A binder for this site on a bacterial DUF4258 domain-containing protein faced a problem of mixed chemistry. Charged side chains, which give up water only at a cost, lay among histidines, aromatic rings and aliphatic groups. A single binding face, here that of a 118-residue nanobody, had to accommodate them all.

Target sequence: MVDIETIQKRVQDGNYLVKSHAIIHALKEGFERQHIIEAVLNGKIIEEYPDSERVLICGNAILAKDVDIYLHVVCEYADPVYIEFVTAYIPDEIEWEKPPFKRRKR

Starting nanobody: QVQLVESGGGLVQAGGSLRLSCAASRSDFIINIMGWYRQAPGKQRELVADISSDGATDYADSVKGRFTIARDNAKNTAYLQMNSLKPEDTAVYYCNALSFSRRPEDLWGQGTQVTVSS

Backbone model:
């Protein structure tokens, strides 16, 4: 099991990779690689998927002066050195609370 | 509950081809990323290829130019065409599906053995 501090330390040390899926999807949604990293560095783990060695991180990113968003980032921690960011997206308000740290109950 | 149904593995001679399929048991929502990981005995599971619902693909360096991944979004089904197979491609291939638009789901198939003989 990984914790948020370990992920953030690896990012700060440059021991991470961002998959092309994450970058391409970010551009379609109006954010960039730098916003993914920003959200991870101020975020926290909100869900865990241990069978895949993945976690879901929720954090905030600043797009412009006075414009910020919450992002969800899927992070894979299987590699002993590198953290891999599999994808990132703007959370759906139907499925997630505001702020989007918790799923809405049905 | 969504389940993944895998098919297409088996034994093949080096230089041969196989096509793997992975279908989600439901099609009433979009699986955002589908793909295959493989694991040989004594090794870590590694990504082979994946494809997003938008059509973006990623391949391991060891399979680029030999494997092609595709999907049919209407059926939530992915296909892996494996050409020019080598003995080092021998592994159990696991389908993985990641959904995050409605309900984040990270799903794995049971695995399909691929064996490439020299």
């Amino acid at each position: 099991m990984v914790d948020i501090e370990t992920i953030q330390k690896r990012v700060q040390d440059g021991n991470y990779l961002v998959k092309s899926h994450a970058i391409i999807h970010a551009l379609k949604e109006g954010f960039e690689r730098q916003h993914i990293i920003e959200a991870v560095l101020n975020g926290k783990i909100i869900e865990e998927y241990p069978d895949s060695e993945r976690v879901l991180i929720c954090g905030n990113a600043i797009l412009a002066k006075d414009v910020d968003i919450y992002l969800h980032v899927v992070c894979e921690y299987a590699d002993p050195v590198y953290i891999e960011f599999v994808t990132a997206y703007i959370p759906d308000e139907i499925e997630w609370e505001k702020p989007p740290f918790k799923r809405r109950k049905r | 509950q969504v389940q993944l149904v895998e098919s297409g593995g088996g034994l093949v001679q080096a230089g041969g081809s196989l096509r793997l399929s992975c279908a989600a048991s439901r099609s009433d929502f979009i699986i955002n990323i589908m793909g295959w990981y493989r694991q040989a005995p004594g090794k870590q599971r590694e990504l082979v290829a994946d494809i997003s619902s938008d059509g973006a693909t990623d391949y391991a360096d060891s399979v680029k130019g030999r494997f092609t991944i595709a999907r049919d979004n209407a059926k939530n089904t992915a296909y892996l065409q494996m050409n020019s197979l080598k003995p080092e491609d021998t592994a159990v291939y696991y389908c993985n599906a990641l959904s995050f638009s409605r309900r984040p789901e990270d799903l794995w198939g049971q695995g399909t053995q691929v064996t490439v003989s020299s």

All structures and binding outcomes described here were computed by a model, and none was measured. Residues are numbered sequentially along each chain, without an antibody numbering scheme.

In the starting model, the nanobody's second binding loop, CDR2, faced target Lys19, His21, His25 and Lys28. Its third, CDR3, lay against a region that included target Tyr49, Arg54, Thr87 and Tyr89, and framework residues added hydrogen bonds nearby. This design was the first running best, and a script made each candidate by mutating whichever design held that place.

## Candidate 1: D54Y and R102N

The double mutant D54Y and R102N was predicted to be strongly affinity-reducing. Binder Asp54, in CDR2, had formed a salt bridge with target Lys28 and a hydrogen bond to target His25, while Arg102, in CDR3, only grazed target Glu95. Tyrosine cannot supply a negative charge for the lysine, a plausible cause of the loss. However, the complex could not be modelled reliably, and neither mutation was isolated. Both were discarded.

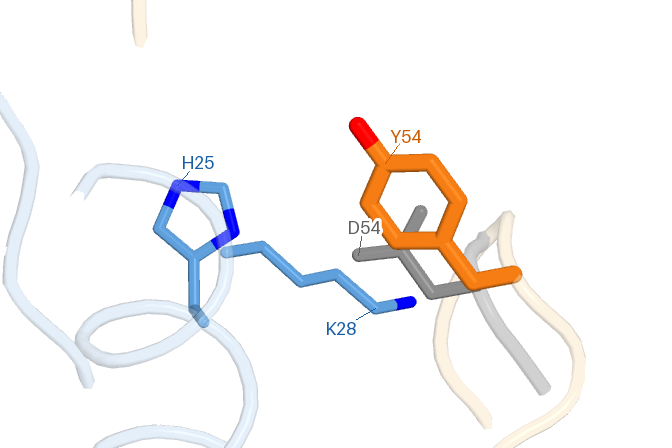
D54Y beside target His25 and Lys28, with the old side chain in gray, the new one in orange and target residues in blue. These views use one predicted model apiece and draw its polar contacts as dashes; only those that persist from model to model count as bonds in the text.

## Candidate 2: I51V and F100Y

Once I51V and F100Y were introduced, the predicted interaction weakened. Binder Ile51, in CDR2, had no lasting contact with the target, whereas Phe100, in CDR3, rested against target Thr87 and Tyr89. Tyrosine keeps the ring but adds a hydroxyl, which is costly to bury without a partner; the smaller valine might instead have loosened CDR2. No dependable structure emerged to distinguish these ideas, and the starting design stayed.

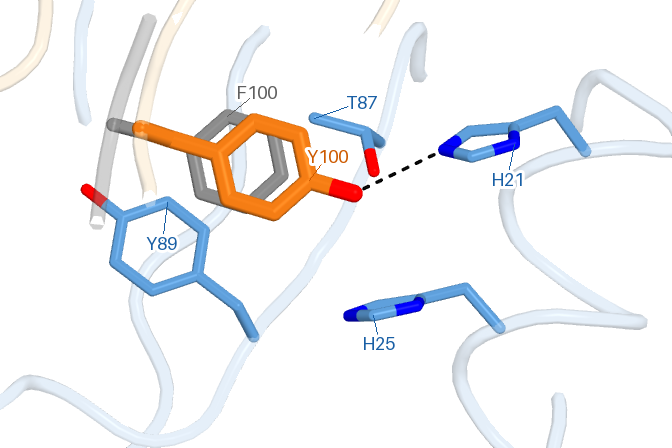
F100Y among target His21, His25, Thr87 and Tyr89.

## Candidate 3: D50H and F100I

With D50H and F100I in place, predicted binding was far weaker than for the running best. Binder Asp50, in CDR2, had paired with target Lys19, a role that a mostly neutral histidine would fill poorly. Isoleucine also replaced the flat ring against target Thr87 and Tyr89 with a smaller, branched shape. Either could have hurt, but the binder's placement was uncertain, and neither was kept.

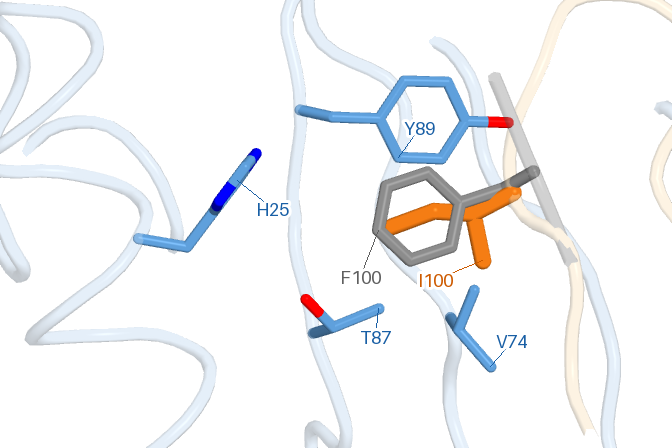
F100I laid onto the earlier design's pose, with target His25, Val74, Thr87 and Tyr89.

## Candidate 4: S53D

When S53D was evaluated, the binder was predicted to bind about as strongly as the running best. Neither serine nor aspartate at this CDR2 position made a persistent target contact. Although the loop faced target lysines, extra negative charge apparently achieved little without a direct partner. The starting design remained the running best.

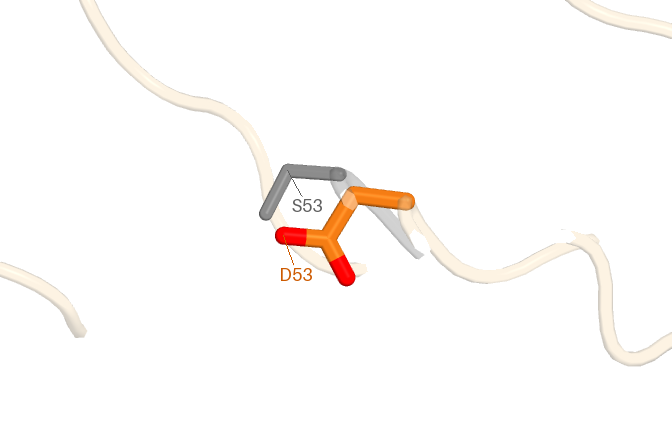
S53D, with no target residue close enough to be drawn.

## Candidate 5: P104Y

As a variant of the running best, P104Y was predicted to be a stronger binder. In CDR3, Pro104 had lain against target Trp96 and Arg103. The tyrosine instead settled against target Tyr49, Leu56, Val74 and Tyr89, while the backbone hydrogen bond to target Arg103 survived.

Those aromatic and aliphatic side chains formed a largely hydrophobic patch. Covering such a surface releases water and adds close packing, so the gain probably came from a ring reaching where the compact proline could not. P104Y was carried forward.

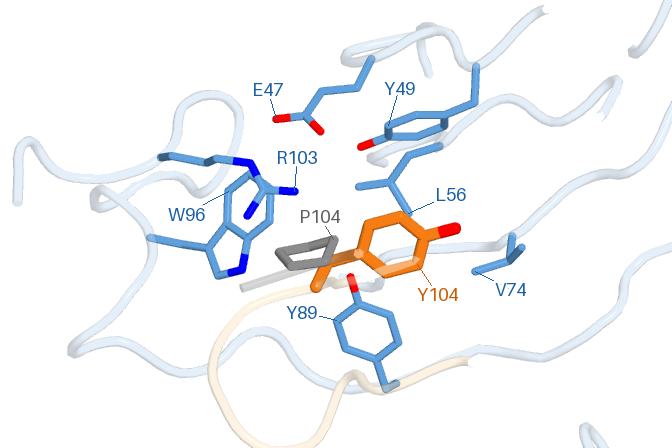
P104Y with target Tyr49, Leu56, Val74, Tyr89, Trp96 and Arg103.

## Candidate 6: T57I and Y104K

The mutant combining T57I and Y104K was classed by the model as strongly affinity-reducing. Binder Thr57, in CDR2, had only brushed target Ser20 and His21, but Tyr104 had covered the hydrophobic patch. A lysine there would remove the ring and bring a charge toward target Leu56 and Val74. That made it the likelier culprit, though no trustworthy structure or single mutant confirmed it. The pair was dropped.

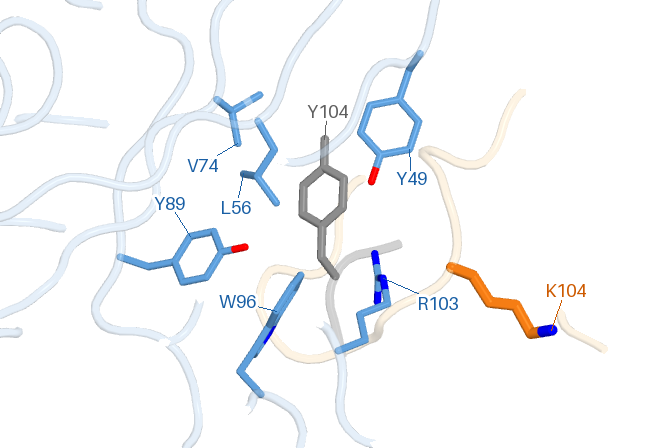
Y104K laid onto the earlier design's pose, near target Tyr49, Leu56, Val74 and Tyr89.

## Candidate 7: D58R and F100Y

Once D58R and F100Y were introduced, the modelled interaction weakened sharply. Binder Asp58, in CDR2, had formed a salt bridge with target Lys19, so arginine would turn attraction into repulsion. Phe100 lay against target His25, Thr87 and Tyr89 in the running best. F100Y had now appeared in two unfavorable pairs but never alone, leaving its share unknown. The new geometry was unresolved, and the running best stood.

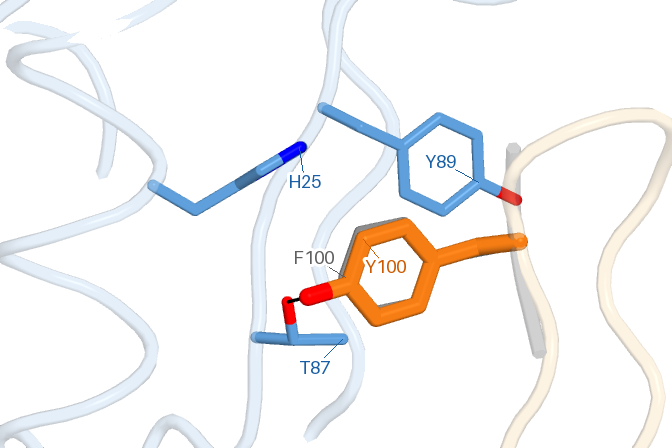
F100Y beside target His25, Thr87 and Tyr89.

## Candidate 8: D58K and D106N

With D58K and D106N in place, computed binding was much weaker than for the running best. The charge facing target Lys19 was again reversed. Binder Asp106, in CDR3, had made a salt bridge with target Arg54 and a hydrogen bond to target Ser52; asparagine has a similar shape and can hydrogen-bond, but lacks the charge. Disrupted ion pairing in both loops was a reasonable inference, although the model found no convincing arrangement. Neither mutation was retained.

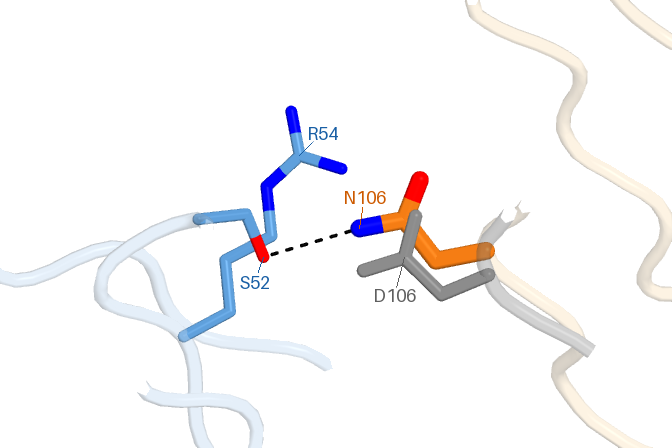
D106N beside target Ser52 and Arg54.

## Candidate 9: D54W and L98W

Evaluated together, D54W and L98W gave a binder expected to bind far more weakly than the running best. The first removed the binder carboxylate paired with target Lys28. The second enlarged CDR3 Leu98, which had lightly touched target Arg54, Val74, Val86 and Thr87. Light contact need not mean room for a tryptophan, so crowding may have added to the lost charge. The new contacts could not be established, and both were set aside.

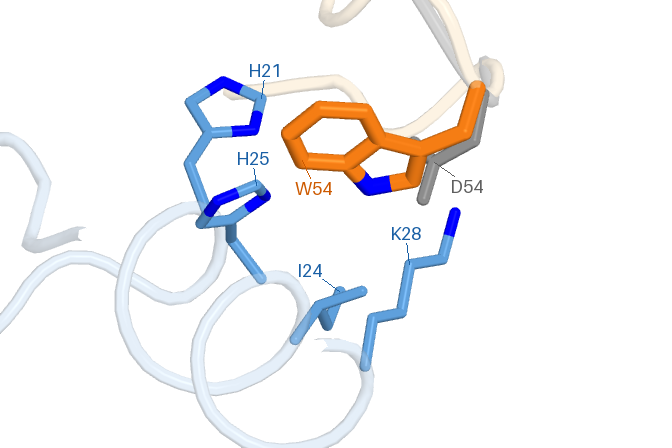
D54W laid onto the earlier design's pose, with target His21, Ile24, His25 and Lys28.

## Candidate 10: D50W and N96Y

The mutant carrying D50W and N96Y was predicted to be severely affinity-reducing. Binder Asp50 had paired with target Lys19 and hydrogen-bonded to target His21, while Asn96, in CDR3, hydrogen-bonded to target Arg54. Both mutations put bulky rings where short polar side chains had specific partners, which probably spoiled both fit and bonding. With no reliable complex to inspect, the blame could not be divided. The running best was unchanged.

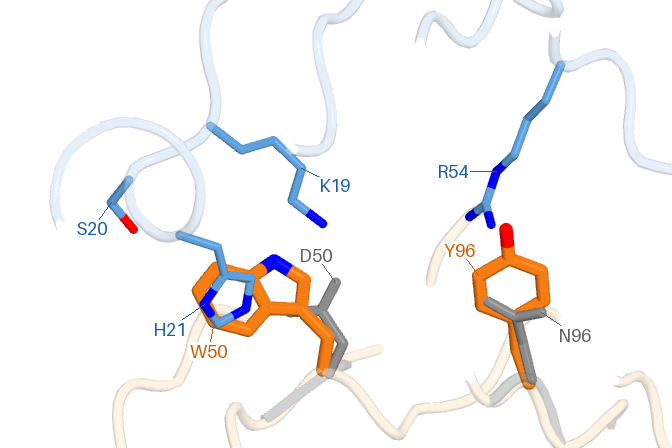
D50W and N96Y laid onto the earlier design's pose, with target Lys19, Ser20, His21 and Arg54.

## Candidate 11: L98Y

As a variant of the running best, L98Y was a far weaker binder in the prediction. This single mutation showed that binder position 98 mattered despite leucine's faint contact with target Arg54, Val74, Val86 and Thr87. A longer, rigid ring with a polar tip may not have fitted that space, though the model could not place the mutant with confidence. Leucine stayed.

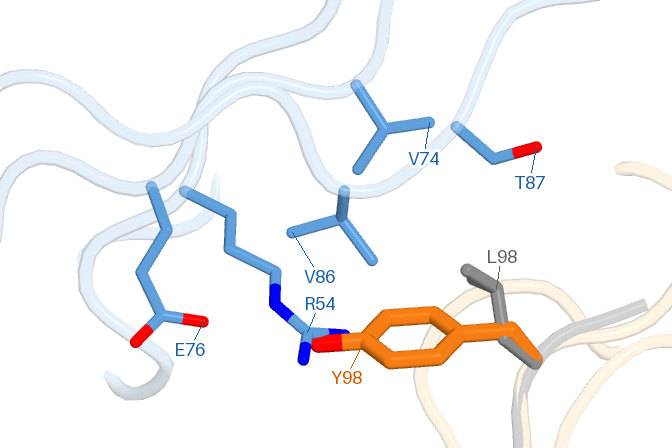
L98Y laid onto the earlier design's pose, among target Arg54, Val74, Glu76, Val86 and Thr87.

## Candidate 12: D106W

Once D106W was introduced, the computed interaction weakened greatly. Tryptophan could not reproduce the aspartate's salt bridge to target Arg54, and its bulk may have disturbed the fit at target Ser52; its actual position remained uncertain. Along with the earlier candidate containing D106N, this suggested that the site favored a small acid. Binder Asp106 was kept.

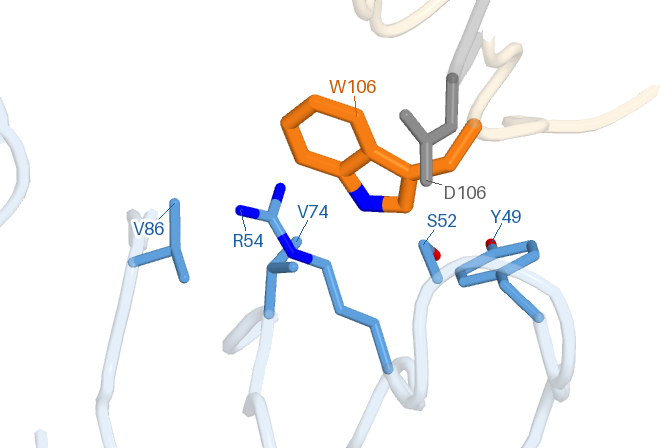
D106W with target Tyr49, Ser52, Arg54, Val74 and Val86.

## Candidate 13: A56T and D58E

With A56T and D58E in place, predicted binding was stronger than for the running best. In CDR2, Ala56 had scarcely reached target His21 and Ile24, whereas the larger threonine packed against both. Binder Glu58 preserved the salt bridge to target Lys19, though not the aspartate's packing against it.

A modest increase in size seemed to have filled a gap while the loop kept its charge. Neither mutation was tried alone, so the credit belonged to the pair, and both joined P104Y in the running best.

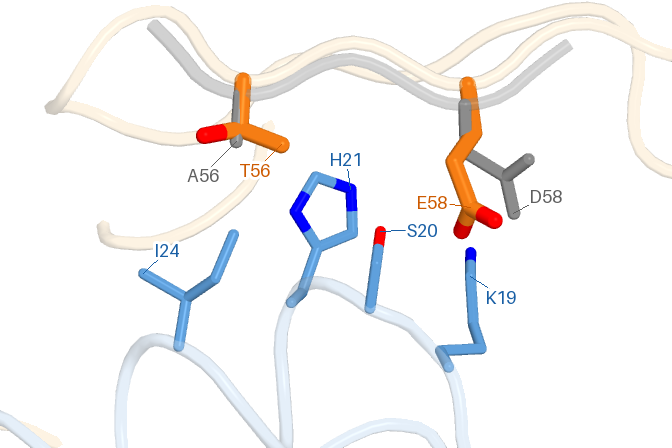
D58E and A56T beside target Lys19, Ser20, His21 and Ile24.

## Candidate 14: E58N

The mutant E58N was computed to be strongly affinity-reducing. It replaced the binder glutamate paired with target Lys19 by a shorter, neutral amide, and no well-defined complex resulted. Aspartate and glutamate had both been accommodated here, while candidates with arginine, lysine or asparagine fared badly. Negative charge therefore appeared to be the useful feature, and Glu58 remained.

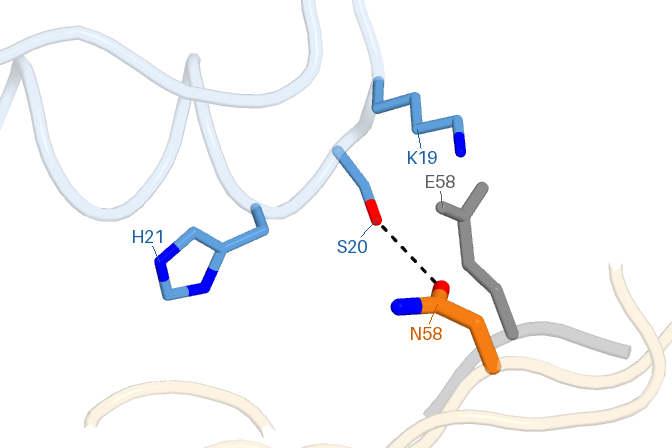
E58N near target Lys19, Ser20 and His21.

## Candidate 15: F100D

Once F100D was introduced, the predicted interaction became far weaker. Binder Phe100 had nestled against target His25, Thr87 and Tyr89, but the aspartate held no steady contact with the target. A short carboxylate favors water and offers little surface to neighboring rings, so lost packing was the likely explanation. Phenylalanine was retained.

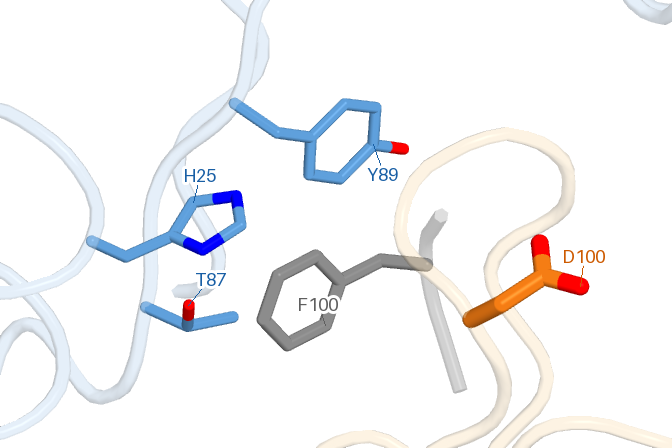
F100D with target His25, Thr87 and Tyr89.

## Candidate 16: R102H

With R102H in place, modelled binding was much weaker than for the running best. Binder Arg102 had only skimmed target Asp92, Glu95 and Trp96, and the mutant gave no reliable structure, so the contacts did not explain so large a loss. Charges attract without touching, however, and a long, positive arginine may have suited those acids better than histidine. Arginine stayed.

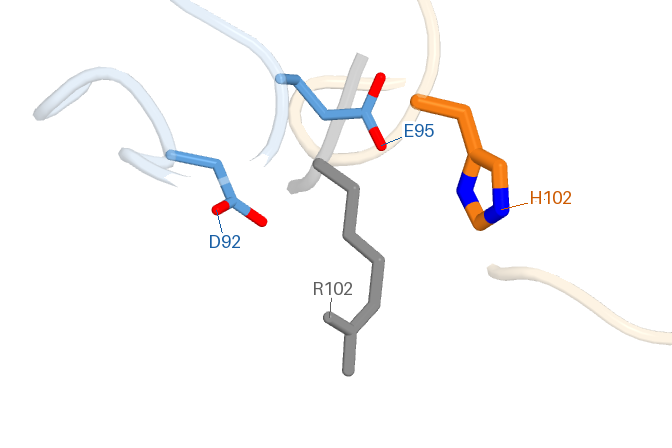
R102H laid onto the earlier design's pose, near target Asp92 and Glu95.

## Candidate 17: S53D and Y104F

Evaluated as a pair, S53D and Y104F gave a binder predicted to bind more strongly than the running best. Binder Asp53 still had no stable target partner. Phe104 kept the tyrosine's packing against target Tyr49, Leu56, Val74 and Tyr89, and its backbone hydrogen bond to target Arg103.

These unchanged contacts did not account for the gain. Removing the hydroxyl may have made the ring easier to bury, which would fit S53D's earlier lack of effect, but that test used a different background. Both mutations were carried forward.

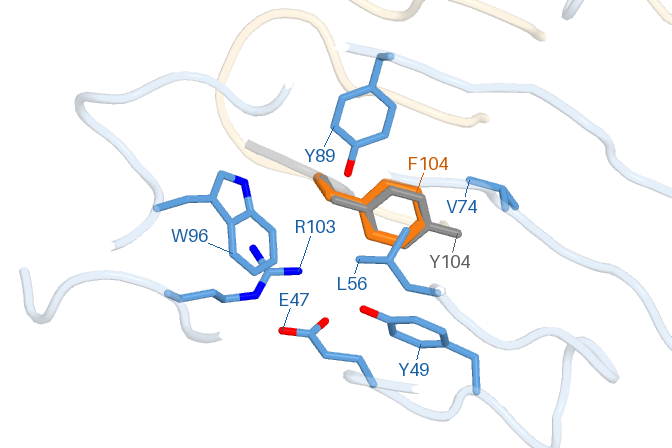
Y104F with target Tyr49, Leu56, Val74, Tyr89 and Arg103.

## Candidate 18: N96W

As a variant of the running best, N96W was predicted to be a weaker binder. The binder asparagine's hydrogen bond to target Arg54 gave way to tryptophan packing against target Arg54 and Val86, and binder Glu58 gained contact with target His21. The added packing apparently did not repay the loss of a well-placed polar bond or the cost of fitting a large ring. Asn96 was kept.

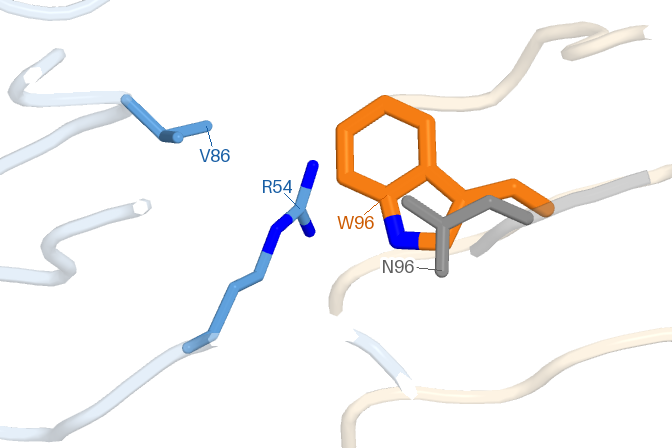
N96W beside target Arg54 and Val86.

## Candidate 19: I51Q and R102Y

The mutant bearing I51Q and R102Y was predicted to be sharply affinity-reducing. In the running best, binder Arg102 now formed a salt bridge with target Asp92; tyrosine lost this and merely brushed target Arg103. Binder Gln51 gave up the isoleucine's marginal contact with target His21.

Elsewhere, framework Gln44 lost its hydrogen bond to the backbone of target Ala78, while an unfavorable approach between binder Arg103 and target Arg106 disappeared. The lost salt bridge was a plausible cause, consistent with R102H, though I51Q could have contributed. Neither was adopted.

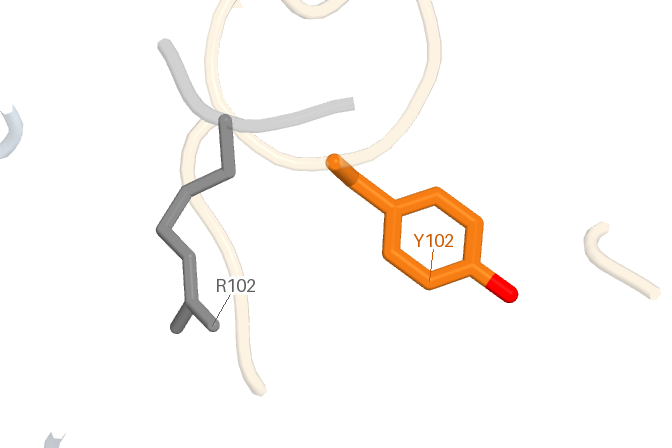
R102Y with the old binder laid onto the new pose and no target residue close enough to be drawn.

## The resulting design

The best design overall was candidate 17, which differed from the start by S53D, A56T, D58E and P104F. It was predicted to bind far better than the starting nanobody, and its interface was modelled with confidence.

Final sequence: QVQLVESGGGLVQAGGSLRLSCAASRSDFIINIMGWYRQAPGKQRELVADISDDGTTEYADSVKGRFTIARDNAKNTAYLQMNSLKPEDTAVYYCNALSFSRRFEDLWGQGTQVTVSS

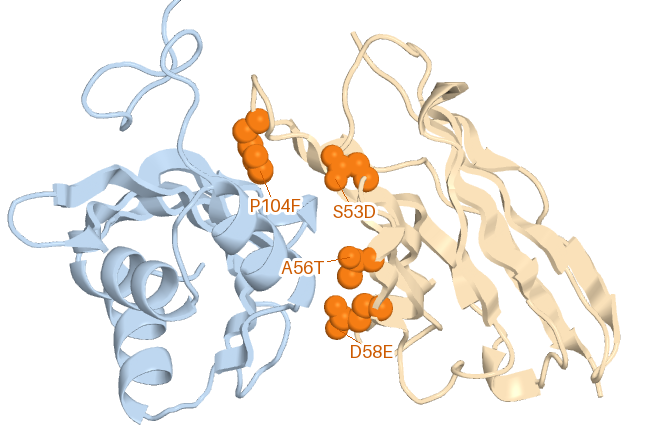
The whole final complex, with the target in pale blue, the binder in pale orange and side chains that differ from the start as orange spheres.

## What this target wants from a binder

In CDR2, the predictions favored acids at binder positions 50 and 54, facing target Lys19 and Lys28, and threonine at 56 against target His21 and Ile24, introduced together with Glu58. An acid was also favored at 58, although its role was less clear: in the final model, Glu58 lay near the like-charged target Glu84 and no longer showed its bridge to Lys19.

In CDR3, they favored phenylalanine at 100, against target His25, Thr87 and Tyr89, and an aromatic ring at 104, probably best as phenylalanine, on target Tyr49, Leu56, Val74 and Tyr89. Around these rings, binder Asn96 and Asp106 engaged target Arg54, supported by framework Tyr37, and binder Arg102 reached target Asp92.

The predictions argued against removing or reversing those charges, placing charged residues at 100 or 104, or putting large rings at 96, 98 or 106. They favored a binder that covered the hydrophobic patch while preserving the polar pairings around it.